The starting design was a 118-residue nanobody (VHH) set against a Clostridium transglycosylase, or possibly one domain of it. All structures and outcomes here came from a structural model, so they are plausible predictions that no experiment has verified.

Target sequence: MLIKHAVCDKCYEHFSVKKLESAVMEDDISVEKNYFVCPSCGKEYVVNYADTEFRQNINRIIAIGDKIAQLRAVIKGKKKVSGEEYVKRYNEFNSLLTEQRKLIDRNKAISQKYKEKYKEEK

Starting nanobody: QVQLQESGGGLVQAGGSLRLSCAASGTISYIIDTGWYRQAPGKERELVAGITRDGSTNYADSVKSRFTISRDNAKNTVYLQMNSLKPEDTAVYYCAATTYFAPDLDYWGQGTQVTVSS

Structure prediction before any mutation:
């Protein structure tokens, strides 16, 4: 369940959100709108827009997360390595963290761009 | 989508222990953070403990040193070990996760009741 209790700001209906709806945009089939609706008045609440870059970034973000998990064993001393290898792994760990944060921030910017482009009448 | 299911709640005497489980399914590779929250009757929901994808943990001051959050990646399950339980720990405990797909939105479980008797 995504939202236990929401109040529609148009019709004031109280509801819960169990899952997101997804729709491909008519003017650009590479862009998906992910949203939920008020069950009473049908007002849409956009969570994000995902284009091709957004989806590619998700894949890279996940791959980085898996690599970071592996490197953490070395960083926390669970796996003994040489001092030279430790420094190498530590630098790799920090580089990956930086890249992951940049990709997450990029996806927020992508979604915000489409939110401005597809801004709905209130 | 991510689905979360809590288990392990129940009735326990003060000073006792419980272990809560939060089993994740669906697109679990998208999960950034998982946390335990609780809500007592008439009170606001509060964060109890959180664990990040990289294994960092955090705790509310009220449960520090008594509760331990942990993760079993092979089972896709996050645990909350609750020791030295007090009547004020009585609440519905919820598991919640944040994802890379929608970082501003949390996925919630249905909750599990924990009742600590004096």
């Amino acid at each position: 369940m995504l939202i236990k209790h929401a109040v529609c700001d148009k019709c004031y209906e109280h509801f819960s959100v169990k899952k997101l709806e997804s729709a491909v945009m008519e003017d650009d089939i590479s862009v998906e709108k992910n949203y939920f609706v008020c069950p009473s008045c049908g007002k849409e609440y956009v969570v994000n827009y995902a284009d091709t870059e957004f989806r590619q970034n998700i894949n890279r973000i996940i791959a980085i997360g898996d690599k970071i998990a592996q490197l953490r064993a070395v960083i926390k001393g669970k796996k003994k390595v040489s001092g030279e290898e430790y420094v190498k792994r530590y630098n790799e760990f920090n580089s990956l963290l930086t890249e992951q944060r940049k990709l997450i921030d990029r996806n927020k910017a992508i979604s915000q761009k489409y939110k401005e482009k597809y801004k709905e009448e209130k | 989508q991510v689905q979360l299911q809590e288990s392990g709640g129940g009735l326990v005497q003060a000073g006792g222990s419980l272990r809560l489980s939060c089993a994740a399914s669906g697109t679990i590779s998208y999960i950034i953070d998982t946390g335990w929250y609780r809500q007592a009757p008439g009170k606001e929901r509060e964060l109890v403990a959180g664990i990040t994808r990289d294994g960092s943990t955090n705790y509310a001051d009220s449960v520090k040193s008594r509760f331990t959050i942990s993760r079993d990646n092979a089972k896709n399950t996050v645990y909350l070990q609750m020791n030295s339980l007090k009547p004020e720990d009585t609440a519905v405990y919820y598991c919640a996760a944040t994802t890379y797909f929608a970082p501003d939105l949390d996925y919630w479980g249905q909750g599990t009741q924990v009742t600590v008797s004096s």

With each chain numbered sequentially, the binder's Y30 (CDR1) and Y100 (CDR3) lay against the target's helices, where R53 and D54 (CDR2) formed salt bridges with target D66 and R72. The CDR3 residues F101, L105 and Y107 and the framework's W108 reached the target's strands and N-terminal segment. Each variant was compared with the baseline, the best design up to that point.

## Variant 1: Y100 and F101

Y100→H with F101→W gave a much poorer predicted binder. Y100 had packed against target I61 and I104 and hydrogen-bonded to Q100, while F101 had rested on target N34 and F54. The variant had no reliable pose, and neither substitution could be blamed alone.

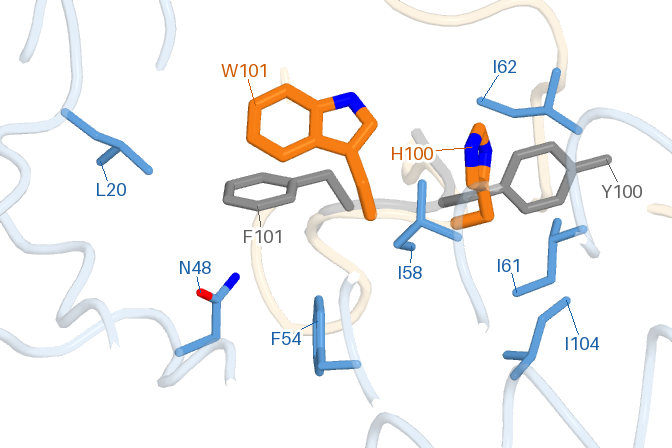
Y100→H and F101→W near target F54, I61 and I104, with old side chains gray, new ones orange and target residues blue. In every panel, a dashed line is a polar contact in that particular model; the text goes by what most predictions agree on, which may be fewer bonds.

## Variant 2: Y30 and R53

Y30→P and R53→A were predicted to impair binding severely. The model could not place this variant with confidence, perhaps because it had given up both the tyrosine covering target I58 and I62 and the arginine paired with target D66.

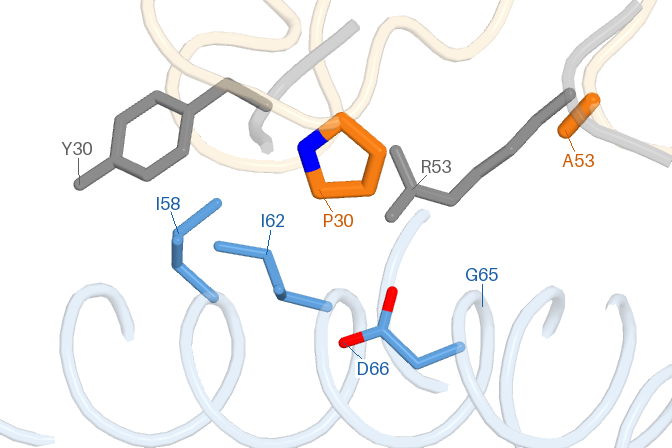
Y30→P and R53→A, overlaid on the earlier pose, near target I58, I62 and D66.

## Variant 3: F101

With F101→W alone, the modelled interaction got weaker. Phenylalanine had sat against target N34 and F54, its backbone hydrogen-bonded to N48. Tryptophan yielded no dependable pose, so the larger ring may have been hard to accommodate in this version of CDR3.

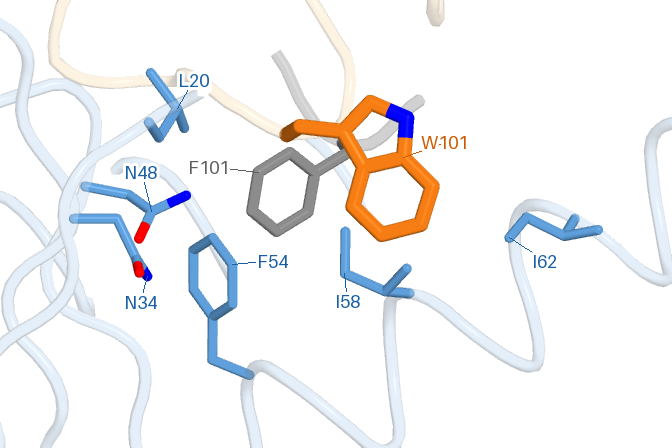
F101→W near target N34, N48 and F54.

## Variant 4: F101

F101→L was a large predicted loss, and its pose was uncertain. Leucine is hydrophobic but lacks a flat ring, which suggested that greasiness alone was insufficient beside target F54.

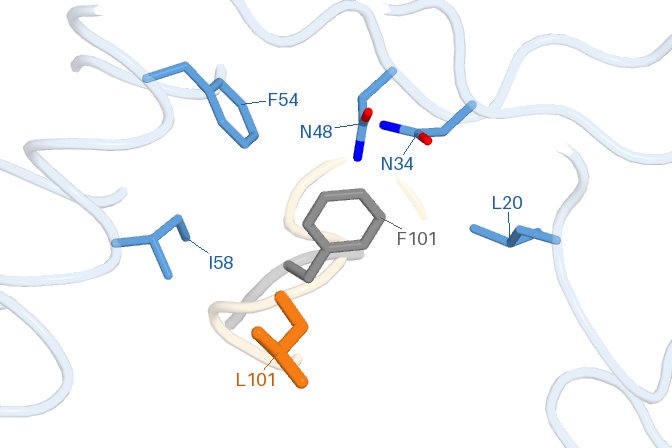
F101→L near target N34, F54 and I58.

## Variant 5: F101 and L105

Combining F101→V and L105→V was predicted to diminish binding sharply. L105 had touched the hydrophobic target residues I3, L20 and V47. No convincing pose emerged, plausibly because short valines could not reach as far as the side chains they replaced.

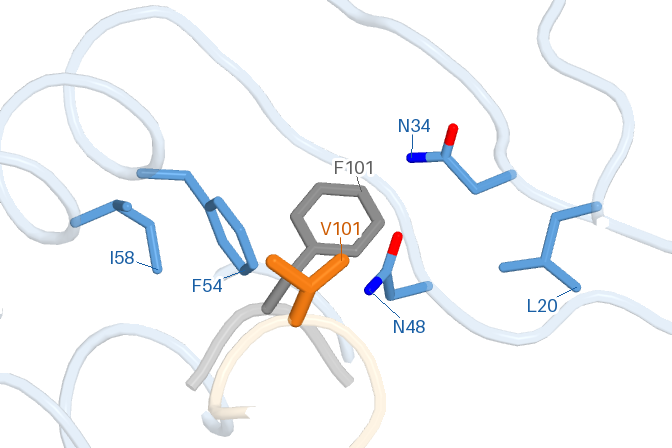
F101→V, overlaid on the earlier pose, near target N34 and F54.

## Variant 6: R53 and L105

R53→S with L105→Q made a poorer predicted binder, without a settled pose. Serine could not form the salt bridge to target D66, and glutamine brought a polar amide to a hydrophobic patch. Either might have been responsible.

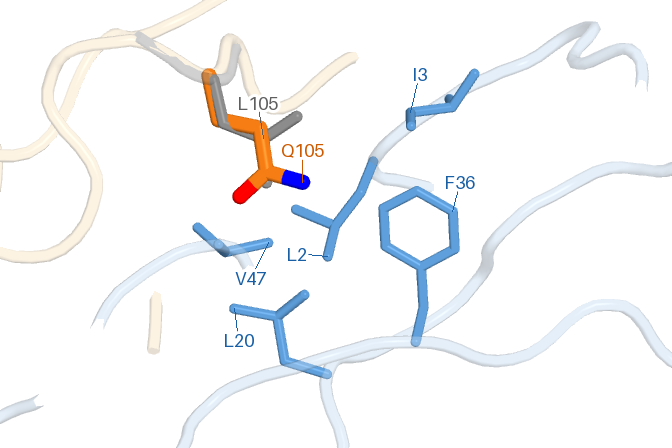
L105→Q, overlaid on the earlier pose, near target I3, L20 and V47.

## Variant 7: F101

The modelled interaction became far weaker with F101→T. The variant could not be placed reliably, and small, polar threonine probably covered little of the surface that the ring had occupied on target N34 and F54.

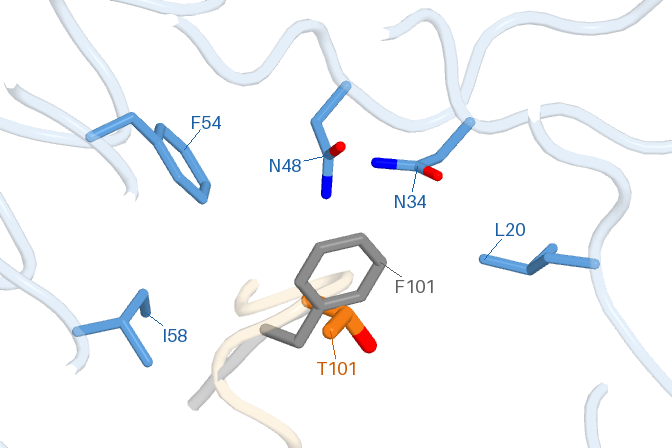
F101→T near target N34, N48 and F54.

## Variant 8: F101 and L105

F101→W together with L105→Y was a predicted gain, and became the baseline. W101 kept phenylalanine's contacts and added target A50. Y105 retained target I3 and V47 and exchanged L20 for L2 and F36, while the binder's W108 gained packing on target K4. Since tryptophan alone had been a predicted loss, its fit seemed to depend on the tyrosine, which was never tested by itself.

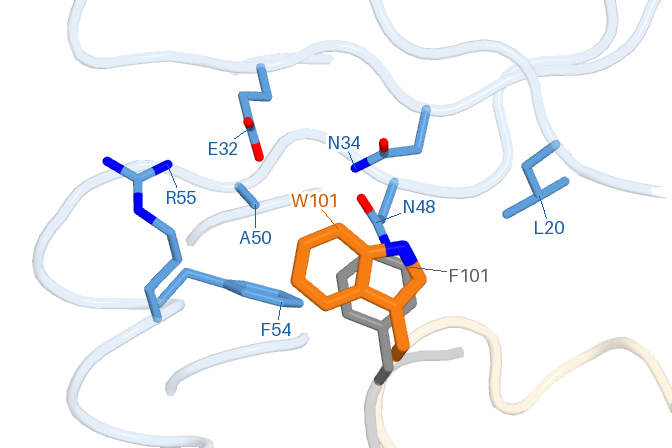
F101→W near target N34, A50 and F54.

## Variant 9: D54

D54→N was predicted to impair binding greatly. Aspartate had held target R72 through a salt bridge and a backbone hydrogen bond. Neutral asparagine cannot form the bridge, which may explain why this particular design lost its clear pose.

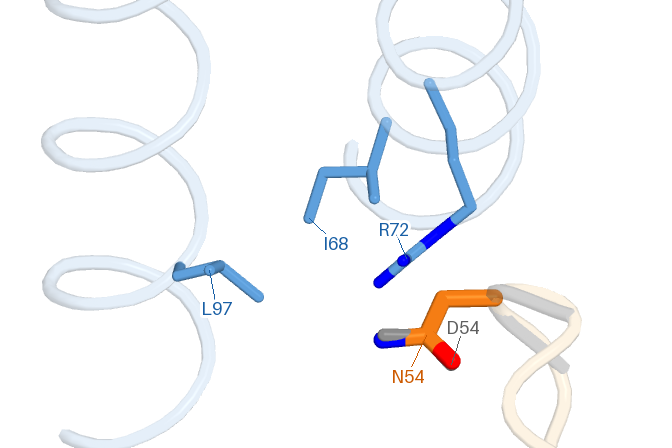
D54→N, overlaid on the earlier pose, near target I68 and R72.

## Variant 10: I32 and D54

Pairing I32→R in CDR1 with D54→N gave a better predicted binder, and both were carried forward. N54 packed on target I68 in place of the bonds to R72, and the binder's W101 reached target I58. Neither isoleucine nor arginine at position 32 touched the target consistently. The salt bridge was thus dispensable here, but the contacts did not explain why the pair outdid asparagine alone.

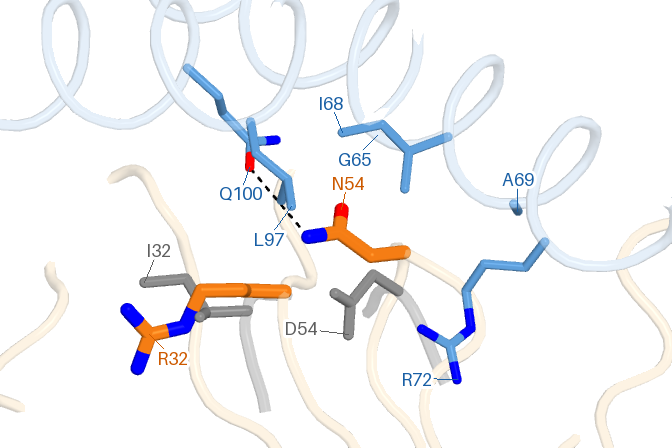
D54→N and I32→R with target I68, R72 and Q100.

## Variant 11: S56

S56→P in CDR2 was predicted to boost binding and joined the baseline. Serine had only grazed target R72, whereas proline packed against it. The ring probably offered a nonpolar surface to the arginine's long side chain, and may also have stiffened the loop.

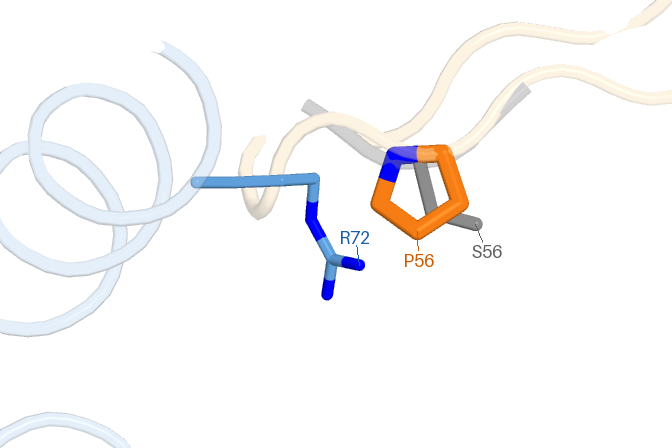
S56→P beside target R72.

## Variant 12: Y105

Y105→F weakened the modelled interaction. The ring stayed on target F36 and V47 but traded I3 for L2. Farther away, the binder's R53 lost its packing on target I62, and N54 lost a hydrogen bond it had formed with target Q100. The cost may have come from a small shift of this whole design.

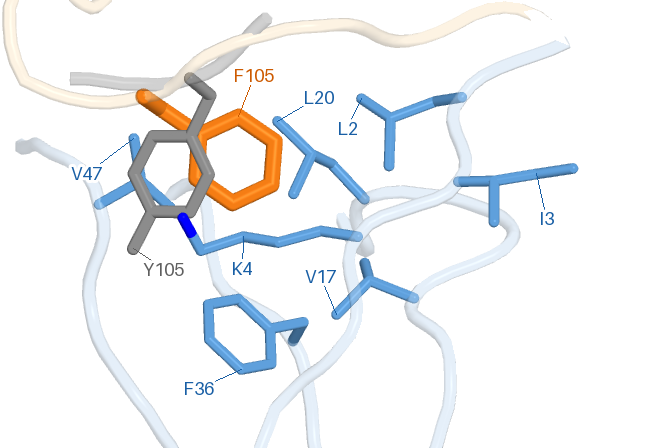
Y105→F near target L2, I3, F36 and V47.

## Variant 13: Y30 and Y107

Y30→R with Y107→K brought a heavy predicted loss and no trustworthy pose. Y30 had covered target I58 and I62, while Y107 only brushed target M1, L2 and L20. Both sites are hydrophobic and probably ill suited to a charge, though the substitutions were not separated.

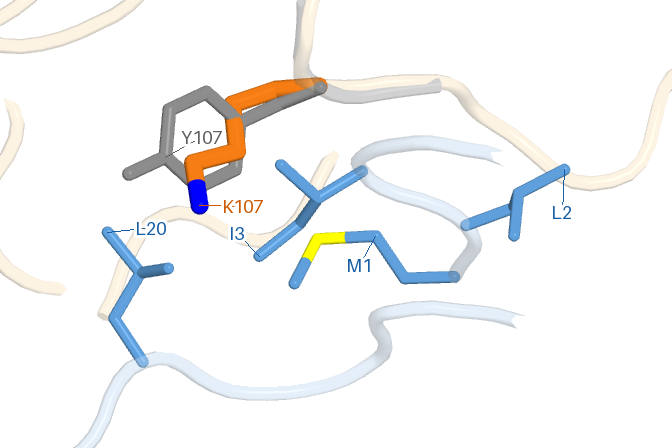
Y107→K, overlaid on the earlier pose, near target M1, L2 and L20.

## Variant 14: A102

A102→F in CDR3 was predicted to improve binding and was kept. Alanine had scarcely reached target V47, but phenylalanine packed on L20, N34, V47 and N48. Filling this space along the strands apparently outweighed the lost contact between the binder's Y100 and target I104.

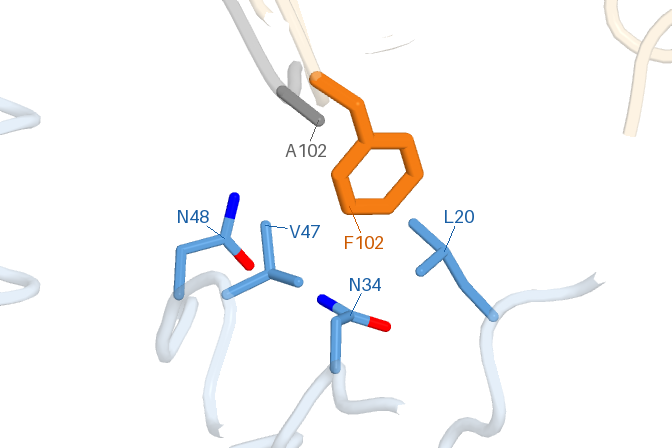
A102→F among target L20, N34, V47 and N48.

## Variant 15: Y105

On the new baseline, Y105→F left predicted binding essentially unchanged, and tyrosine stayed. Phenylalanine kept target L2, K4, F36 and V47 and added V17 and L20, while the binder's F102 lost target N48. The hydroxyl seemed to matter little in this setting.

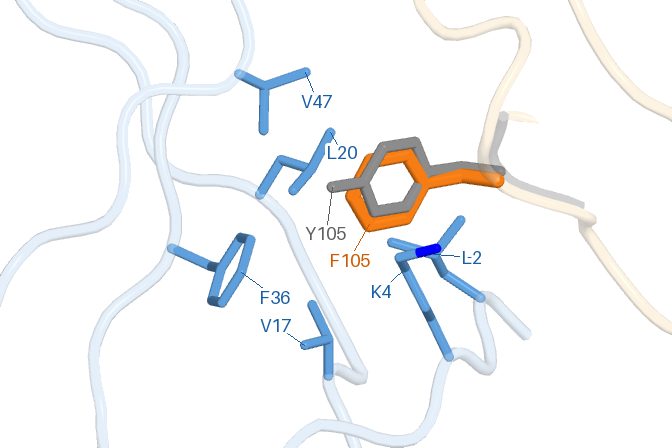
Y105→F near target V17, L20, F36 and V47.

## Variant 16: Y105

Y105→H produced a far poorer predicted binder. Of tyrosine's contacts with target L2, K4, F36 and V47, histidine retained only V47. Its smaller, more polar ring probably could not span this mostly hydrophobic patch.

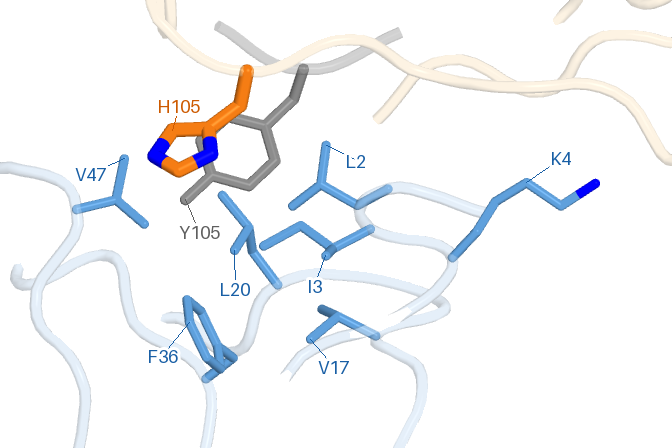
Y105→H near target L2, K4, F36 and V47.

## Variant 17: G55 and Y107

G55→E and Y107→F together were predicted to diminish binding. Like glycine, the CDR2 glutamate hardly touched target R72, forming no salt bridge, and the binder's P56 lost its packing there. The ring at 107 moved from target L2 to I3, and the binder's W108 gained a backbone hydrogen bond with L2. Disturbance of CDR2 was a possible cause, but neither substitution was isolated.

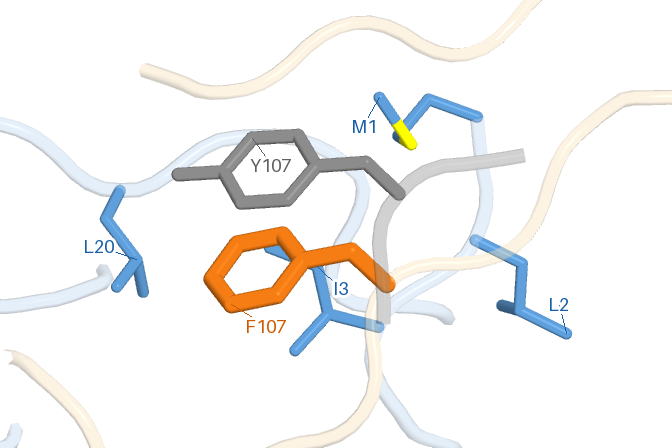
Y107→F near target L2 and I3.

## Variant 18: R53 and F102

R53→Y with F102→I made the modelled interaction much weaker and left the pose in doubt. R53 had packed on target I62 and G65 while pairing with D66. The variant removed both that charge and the ring lying on target L20 and V47, and either could have mattered.

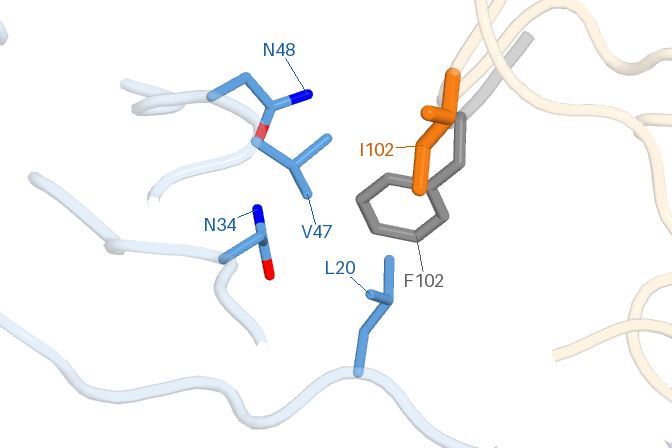
F102→I near target L20, N34, V47 and N48.

## What the predictions favor

The best design was variant 14, carrying I32→R, D54→N, S56→P, F101→W, A102→F and L105→Y. It was a far better predicted binder than the start, with a confidently modelled interface.

Final nanobody: QVQLQESGGGLVQAGGSLRLSCAASGTISYIRDTGWYRQAPGKERELVAGITRNGPTNYADSVKSRFTISRDNAKNTVYLQMNSLKPEDTAVYYCAATTYWFPDYDYWGQGTQVTVSS

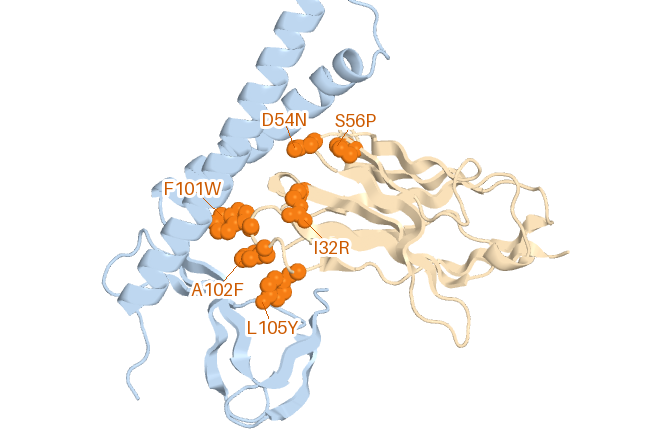
The final complex, with the target pale blue, the binder pale orange and the side chains changed from the start as orange spheres.

The predictions favor large aromatic side chains in CDR3: W101 against target F54 and I58, F102 over target L20 and V47, and tyrosine, or in this final setting phenylalanine, at 105 against target F36 and V47. Beyond them, the backbones of the binder's D106 and W108 hydrogen-bonded to target I3 and M1.

On the helices, the favored arrangement has binder Y30 and Y100 covering the isoleucines around target I62, and binder R53 pairing with target D66, although these three were only ever replaced alongside other substitutions. Near target R72, the model prefers proline at 56, and asparagine at 54 only when accompanied by the binder's R32.

The predictions argue against small or nonaromatic residues at 101, histidine at 105 and, less certainly, charges on the hydrophobic patches. They also caution against separating W101 from an aromatic residue at 105, or N54 from R32, because each of those substitutions was a predicted loss on its own.